Tuning a minibinder against a Bacteroidota response regulator

The starting design is a 64-residue, three-helix minibinder that lays its first helix across a largely helical surface of its target, a DNA-binding response regulator from Bacteroidota. All structures and binding outcomes here are computed, not measured.

Target sequence: MRPNFAGEKRKTVDIKVSIYEDNDALRESLTYLIKGSGLLRFAGAYSDCRAILENCESERPDVVLMDIDMPYLSGIDATRLVKDKYPEINVMMLTVMDDRDKIFDALRAGATGYLLKKVSAIQIIEAVTELANGGSPMSSEIARKVLEFFTAPSRKIKNDYCLSAREFDVLKRLVMGDSYKMIADHCCISIGTVCGHINSIYRKLAVNSKSEAVVKAIKEWLV

Starting binder: SEEALRRVMIIWAIEAYLTLAREKYGPLNQEQIFEAYEAAKRLVKKRGLKISEENFYRLFEAFL

Folding the sequences together gives this model.
Amino acid sequence: MRPNFAGEKRKTVDIKVSIYEDNDALRESLTYLIKGSGLLRFAGAYSDCRAILENCESERPDVVLMDIDMPYLSGIDATRLVKDKYPEINVMMLTVMDDRDKIFDALRAGATGYLLKKVSAIQIIEAVTELANGGSPMSSEIARKVLEFFTAPSRKIKNDYCLSAREFDVLKRLVMGDSYKMIADHCCISIGTVCGHINSIYRKLAVNSKSEAVVKAIKEWLV
Amino acid sequence: SEEALRRVMIIWAIEAYLTLAREKYGPLNQEQIFEAYEAAKRLVKKRGLKISEENFYRLFEAFL
């Protein structure tokens, strides 16, 4: 049956926002933007991320605006800390960095939105609102890079672990949730041979379990 | 955790398709929403990101 969706919906306001930006002028401008919006509530603004867990505990923001290039602790590392402890807090990257590696580092850290700093003040307010309402705002340039990454063939680009072609096939099946018997049947090999491949995969990925191997494969786009 | 990472990646795939659709069309009609839904579903399946069809539908719907 073909799904039938309602149109786009408008959601609530009064969203608490914290800002992490080391540029003084920009941090002040973002603060004024949030305070003057009428829709958003200012929670705090900081020039580095060293106290971010304490700040989040006391402020309980709904959204964190996070620059990547921060002193002492990068915005990506800070995002990981926040999402590990406060998974309900939405972190939106707001940064000049648009290279593929930074985008995917942010994704893997758990960022829920990604904007380039060149966007307008109105676009920032709209994105914060969208994020708090369950969206995952991203600039169109970022969206294109995300789709390019998801559609790129993985087998030629990512073999930092020296996995064989057969080991990639086995790993792909593990990620899909296949049992050892299903892998053996699909690949036309014995269960013993499957176990051998899996042991080699664990050694090469430096992991100790199926769950660890699957997480690493997904996180690093190995398959 | 594995499930948390998988969910974030699915969310980014959904939002990327919706962002580009909204850039092209502005506010989306039903046909345009369904097109983005199918494209995101195909990509999620292709990348081996496990999710039931019902849960994917509910997750996608939350982004509208």

On that first helix, Trp12 sits among target residues including Ile103, Leu107 and Tyr114, while Ala16 and Leu20 meet the target helix bearing Ala143 and Leu147. The binder's other two helices gather around the target's Pro3 and Phe5. Each mutant is built on the running best, initially this design, and compared with it. Only improvements carry forward.

What does F34Q do in the binder's second helix?

Result: Predicted binding is about the same. Glutamine rests against the target's Arg2 and Pro3 as phenylalanine does, suggesting that the ring is dispensable.

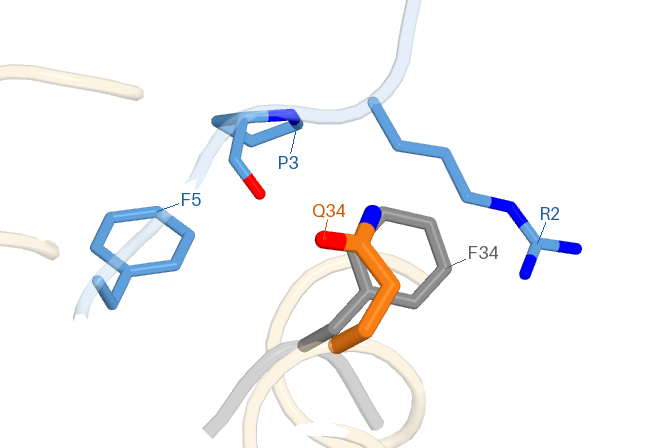
F34Q, with the old side chain in gray, the new in orange, and target Arg2, Pro3 and Phe5 in blue. Only one of the repeated predictions is pictured each time, with dashes for its possible hydrogen bonds; the discussion ignores those that don't recur across predictions.

How does I11K fare in the first helix?

Result: The mutant is predicted to bind far more tightly and becomes the running best. Isoleucine only grazes target Ser136, and lysine only grazes Gly134 and Ser136, while a few contacts elsewhere disappear. A polar side chain may suit this loop better, but the contacts do not explain so large a gain.

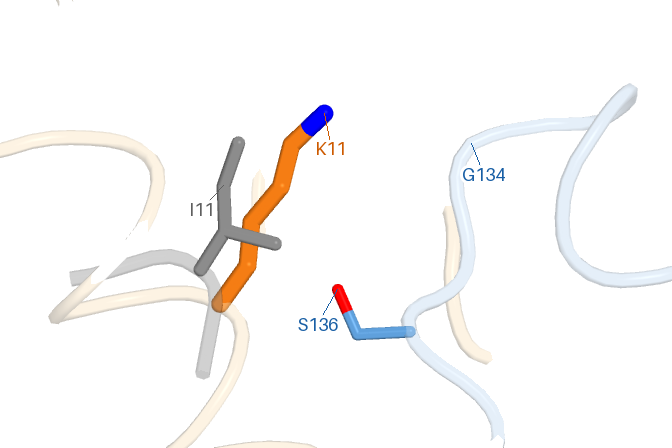
I11K beside target Gly134 and Ser136.

What about L5F, near the start of that helix?

Result: Predicted binding is weaker. Phenylalanine keeps leucine's contacts with target Ile218 and Lys219 and adds Arg108. The contacts reveal no clear cause, though the rigid ring may fit less comfortably.

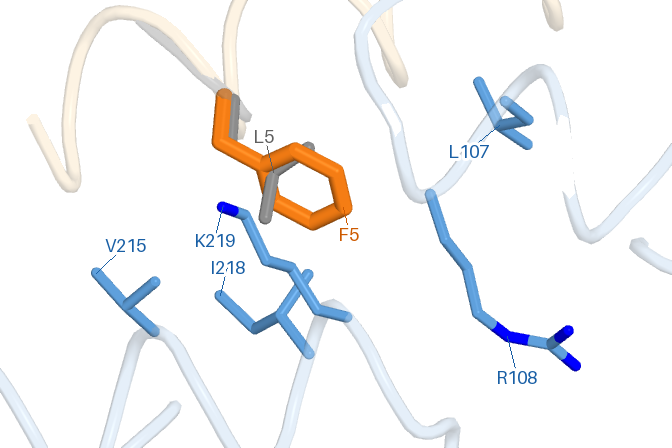
L5F with target Arg108, Ile218 and Lys219.

What happens with F63A in the third helix?

Result: This mutant is predicted to bind better, so Ala63 stays. Phenylalanine lies against target Gly135 and Ser136, whereas alanine just brushes Lys9, Glu130 and Gly135. Less bulk may let the binder settle more easily against this loop.

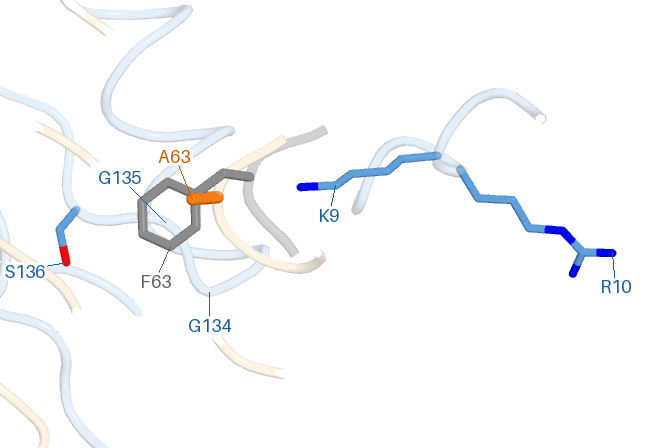
F63A near target Lys9, Gly135 and Ser136.

Does E15T, in the first helix, make a difference?

Result: Predicted binding hardly changes. Threonine removes a negative charge near target Glu130 and hydrogen-bonds to the backbone of Ser136, but gives up contact with Pro137. These effects may cancel.

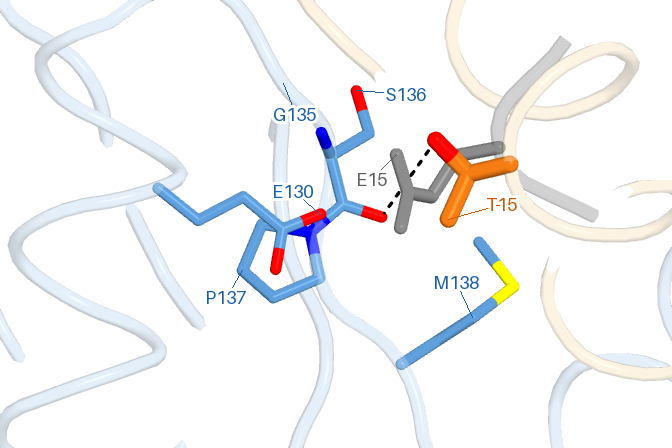
E15T with target Glu130, Ser136, Pro137 and Met138.

How about A16S+E38Y+E61D, one mutation in each helix?

Result: The combination is predicted to bind about as well. Ser16 keeps alanine's contacts with target Ala143 and Val146 and adds Leu147, while the shorter Asp61 nearly loses target Phe5. Binder position 38 makes no lasting contact either way.

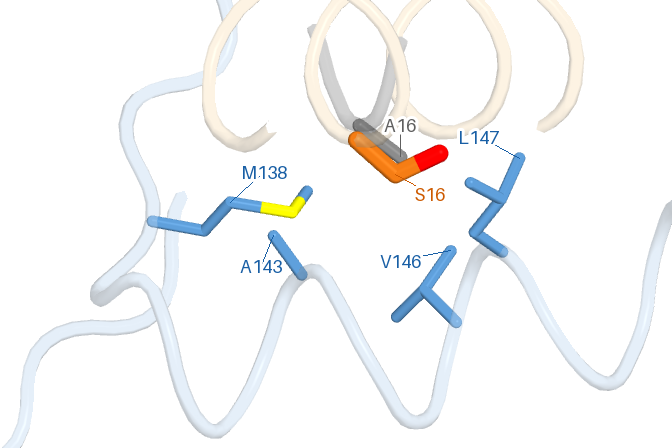
A16S facing target Ala143, Val146 and Leu147.

What follows from Y37F in the second helix?

Result: Predicted binding holds level. Both rings lie against target Pro3 and Phe5, so the tyrosine hydroxyl appears to add little.

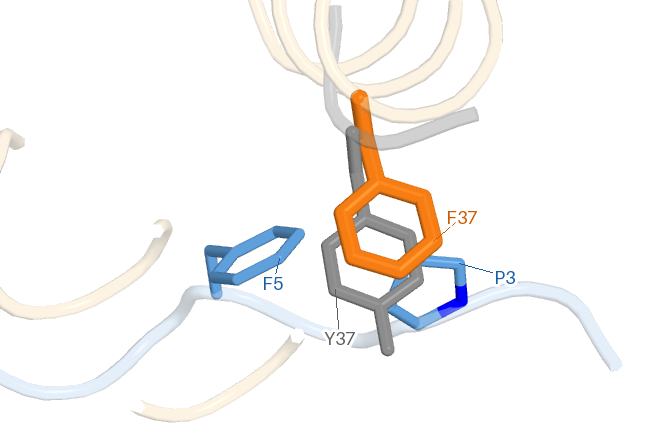
Y37F against target Pro3 and Phe5.

And F34Y, which adds a hydroxyl one turn away?

Result: There is no clear change in predicted binding. Tyrosine meets target Arg2 and Pro3, just as phenylalanine and glutamine do, which suggests a tolerant position.

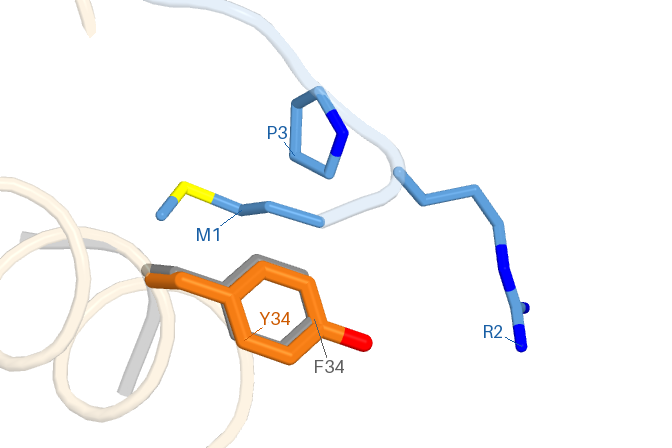
F34Y beside target Met1, Arg2 and Pro3.

What does W12Y+E23H+L64M do?

Result: Predicted binding is far weaker, and the binder cannot be placed reliably. In the running best, Trp12 fills a hydrophobic site and hydrogen-bonds to the backbone of target Ala111, Glu23 bonds with target Ser140 and Arg144, and Leu64 touches target Phe5. Losing tryptophan is a plausible cause, but the three mutations cannot be separated.

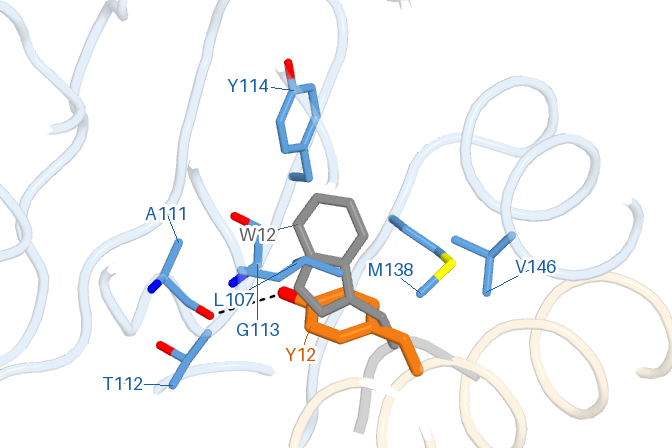
W12Y among target Leu107, Ala111, Tyr114 and Val146.

How does A13I fare in the middle of the first helix?

Result: It is predicted to bind more tightly and joins the running best. Both side chains touch target Phe150, but isoleucine probably covers the ring more fully. Nearby, binder Ala16 gains contact with target Leu147.

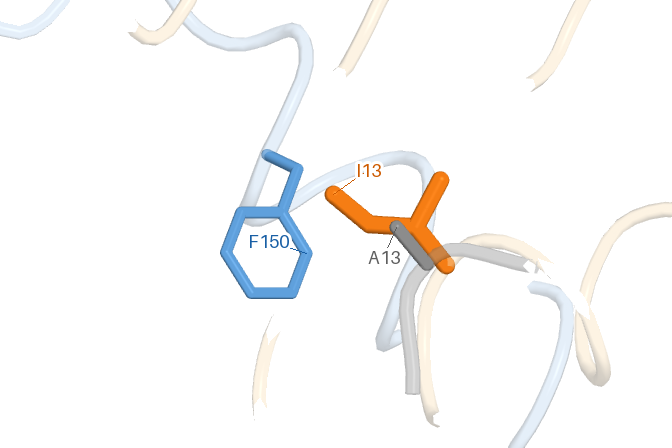
A13I against target Phe150.

What about A16Y, one turn along?

Result: The mutant is predicted to bind far worse. Alanine sits against target Ala143, Val146 and Leu147, while the tyrosine version finds no dependable binding position. There is probably too little room for a ring.

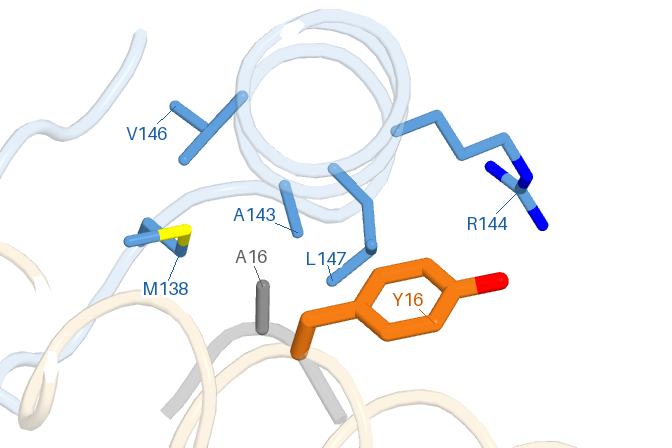
A16Y with target Met138, Ala143, Val146 and Leu147.

Does the charge reversal E31K matter in the second helix?

Result: Predicted binding is essentially unchanged. Glutamate forms a salt bridge with target Arg2, and lysine has no stable partner, so that bridge seems to contribute little.

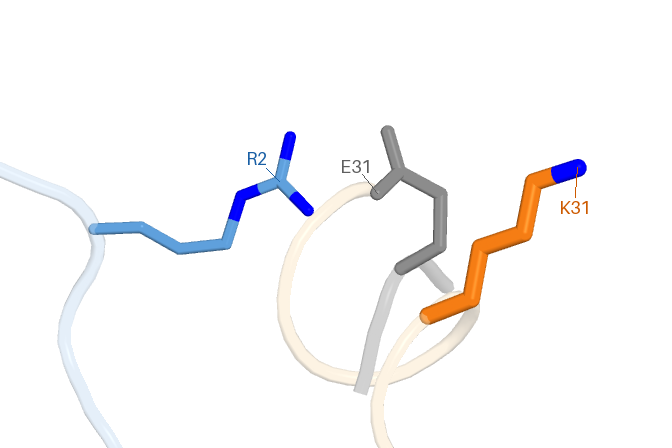
E31K near target Arg2.

What happens with A16L?

Result: Predicted binding is much weaker. Leucine touches the same target residues as alanine, but binder Val8 loses target Leu107 and binder Leu20 loses target Arg144, despite new polar contacts elsewhere. Extra bulk may displace the helix, consistent with the tyrosine result and the apparent tolerance of serine.

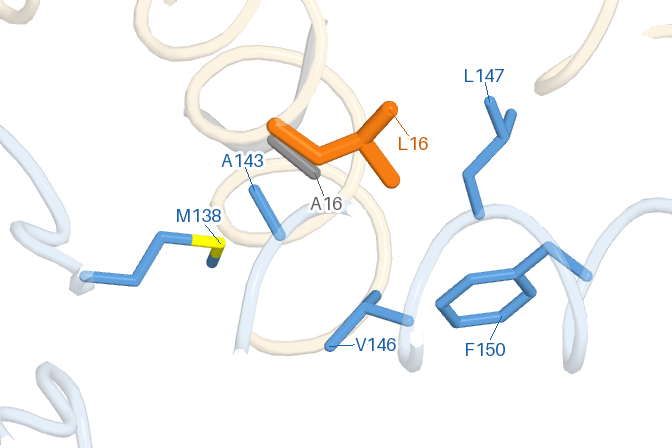
A16L facing target Ala143, Val146 and Leu147.

How does L43F do in the second helix?

Result: It is predicted to bind far more weakly. Both side chains meet target Phe150 and Thr151, though binder Arg47 loses target Trp221. The ring may crowd this corner, but the contacts alone do not account for the size of the drop.

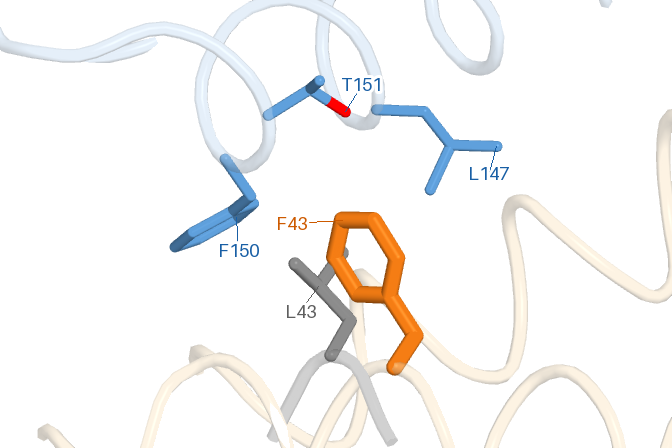
L43F beside target Leu147, Phe150 and Thr151.

What comes of E15G+P27E+F34R?

Result: Predicted binding is stronger, and all three mutations carry forward. Gly15 removes the charge near target Glu130 and only skims Ser136 and Met138. Binder loop position 27 has no steady contact before or after. Arg34 keeps target Pro3 but brings a positive charge near Arg2, which loses its salt bridge to binder Glu31. Binder Val8 and Trp12 both gain target Thr112, hinting at a small shift. No single mutation can take the credit, especially as E15T also removes that charge without a predicted benefit.

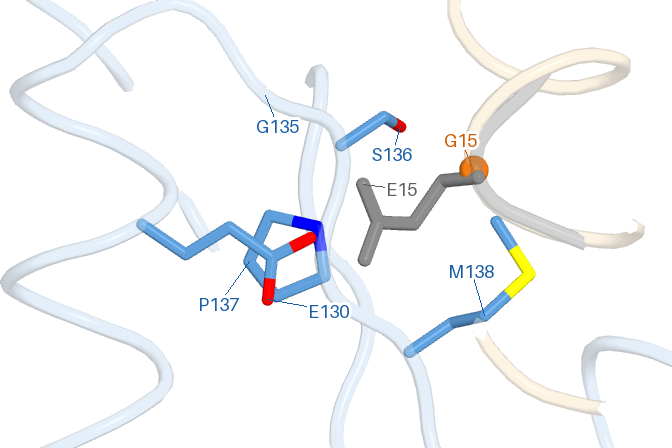
E15G with target Glu130, Ser136 and Met138.

Does L5I change anything?

Result: The mutant is predicted to bind about equally well. Leucine here touches target Arg108, whereas isoleucine touches Ile218 and Lys219, apparently an even trade.

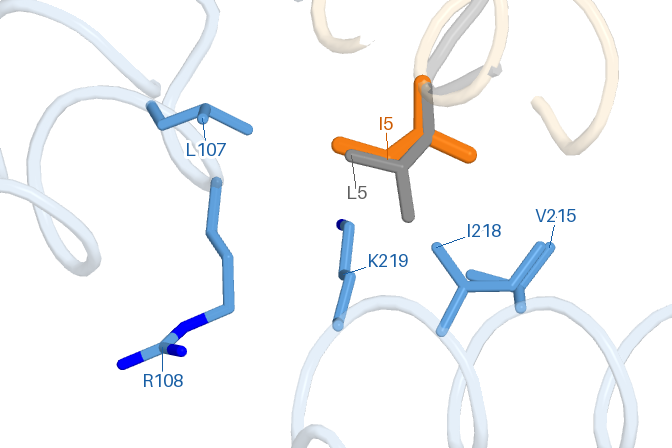
L5I among target Arg108, Ile218 and Lys219.

What about E23R+L43D+A62I?

Result: This combination is predicted to bind worse. Arg23 loses the hydrogen bond to target Ser140 and replaces the salt bridge to Arg144 with a like charge. Asp43 largely withdraws from target Phe150 and Thr151, while Ile62 touches target Gly134 as alanine does. The first two mutations are the likelier causes, though neither is tested alone.

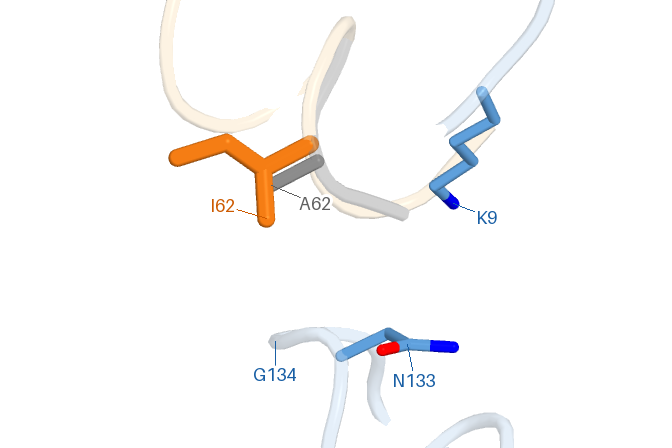
A62I near target Lys9, Asn133 and Gly134.

How does R6S+W12I+I13E fare in the first helix?

Result: Predicted binding is far weaker. Ile12 reaches only target Leu107 and Trp221, losing most of tryptophan's site and its hydrogen bond. Glu13 puts a charge against target Phe150, and binder position 6 remains marginal. Binder Val8 and Met9 also lose target Leu107. Disrupted hydrophobic packing probably matters most, but each mutation's share is unknown.

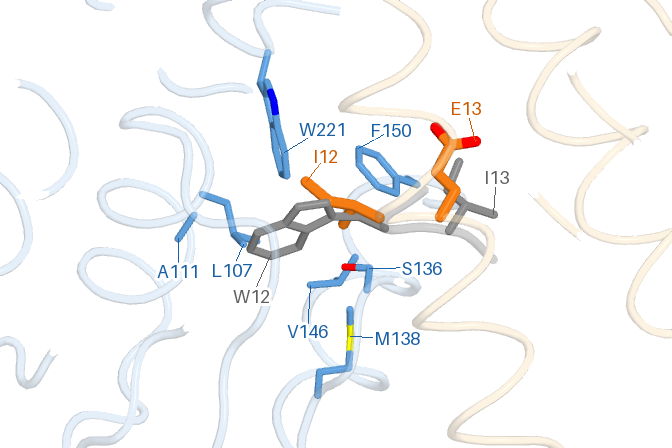
W12I+I13E with target Leu107, Ala111, Phe150 and Trp221.

The best design overall carries I11K+A13I+E15G+P27E+F34R+F63A. It is predicted to bind far more tightly than the start, with a confidently modelled interface.

Final binder: SEEALRRVMIKWIIGAYLTLAREKYGELNQEQIREAYEAAKRLVKKRGLKISEENFYRLFEAAL

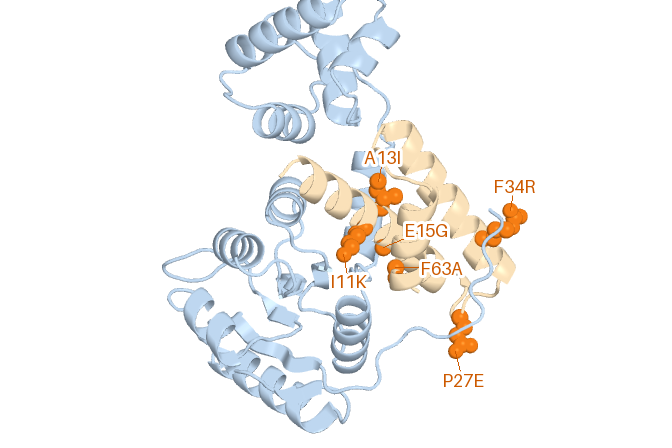
The final complex, with the target in pale blue, the binder in pale orange and side chains that differ from the start as orange spheres.

For this target, the predictions favor a first helix with hydrophobic side chains of well-matched sizes: tryptophan at binder position 12 for the site around target Leu107 and Tyr114, isoleucine at 13 against target Phe150, and a small residue at 16. Binder Glu23 complements target Arg144, although the case for it, as for Trp12, rests on contacts and combined mutations. Leucine suits binder position 43, and binder Tyr37, Tyr57 and Phe60 supply rings around target Phe5, with phenylalanine serving equally at 37.

Beside the target's Gly134 to Ser136 loop, the predictions prefer lysine to isoleucine at binder position 11 and alanine to phenylalanine at 63, while positions 31 and 34 tolerate change. They argue against bulk at 16, phenylalanine at 5 or 43 and, less certainly, a smaller residue at 12, a negative charge at 13 or 43, or a positive one at 23.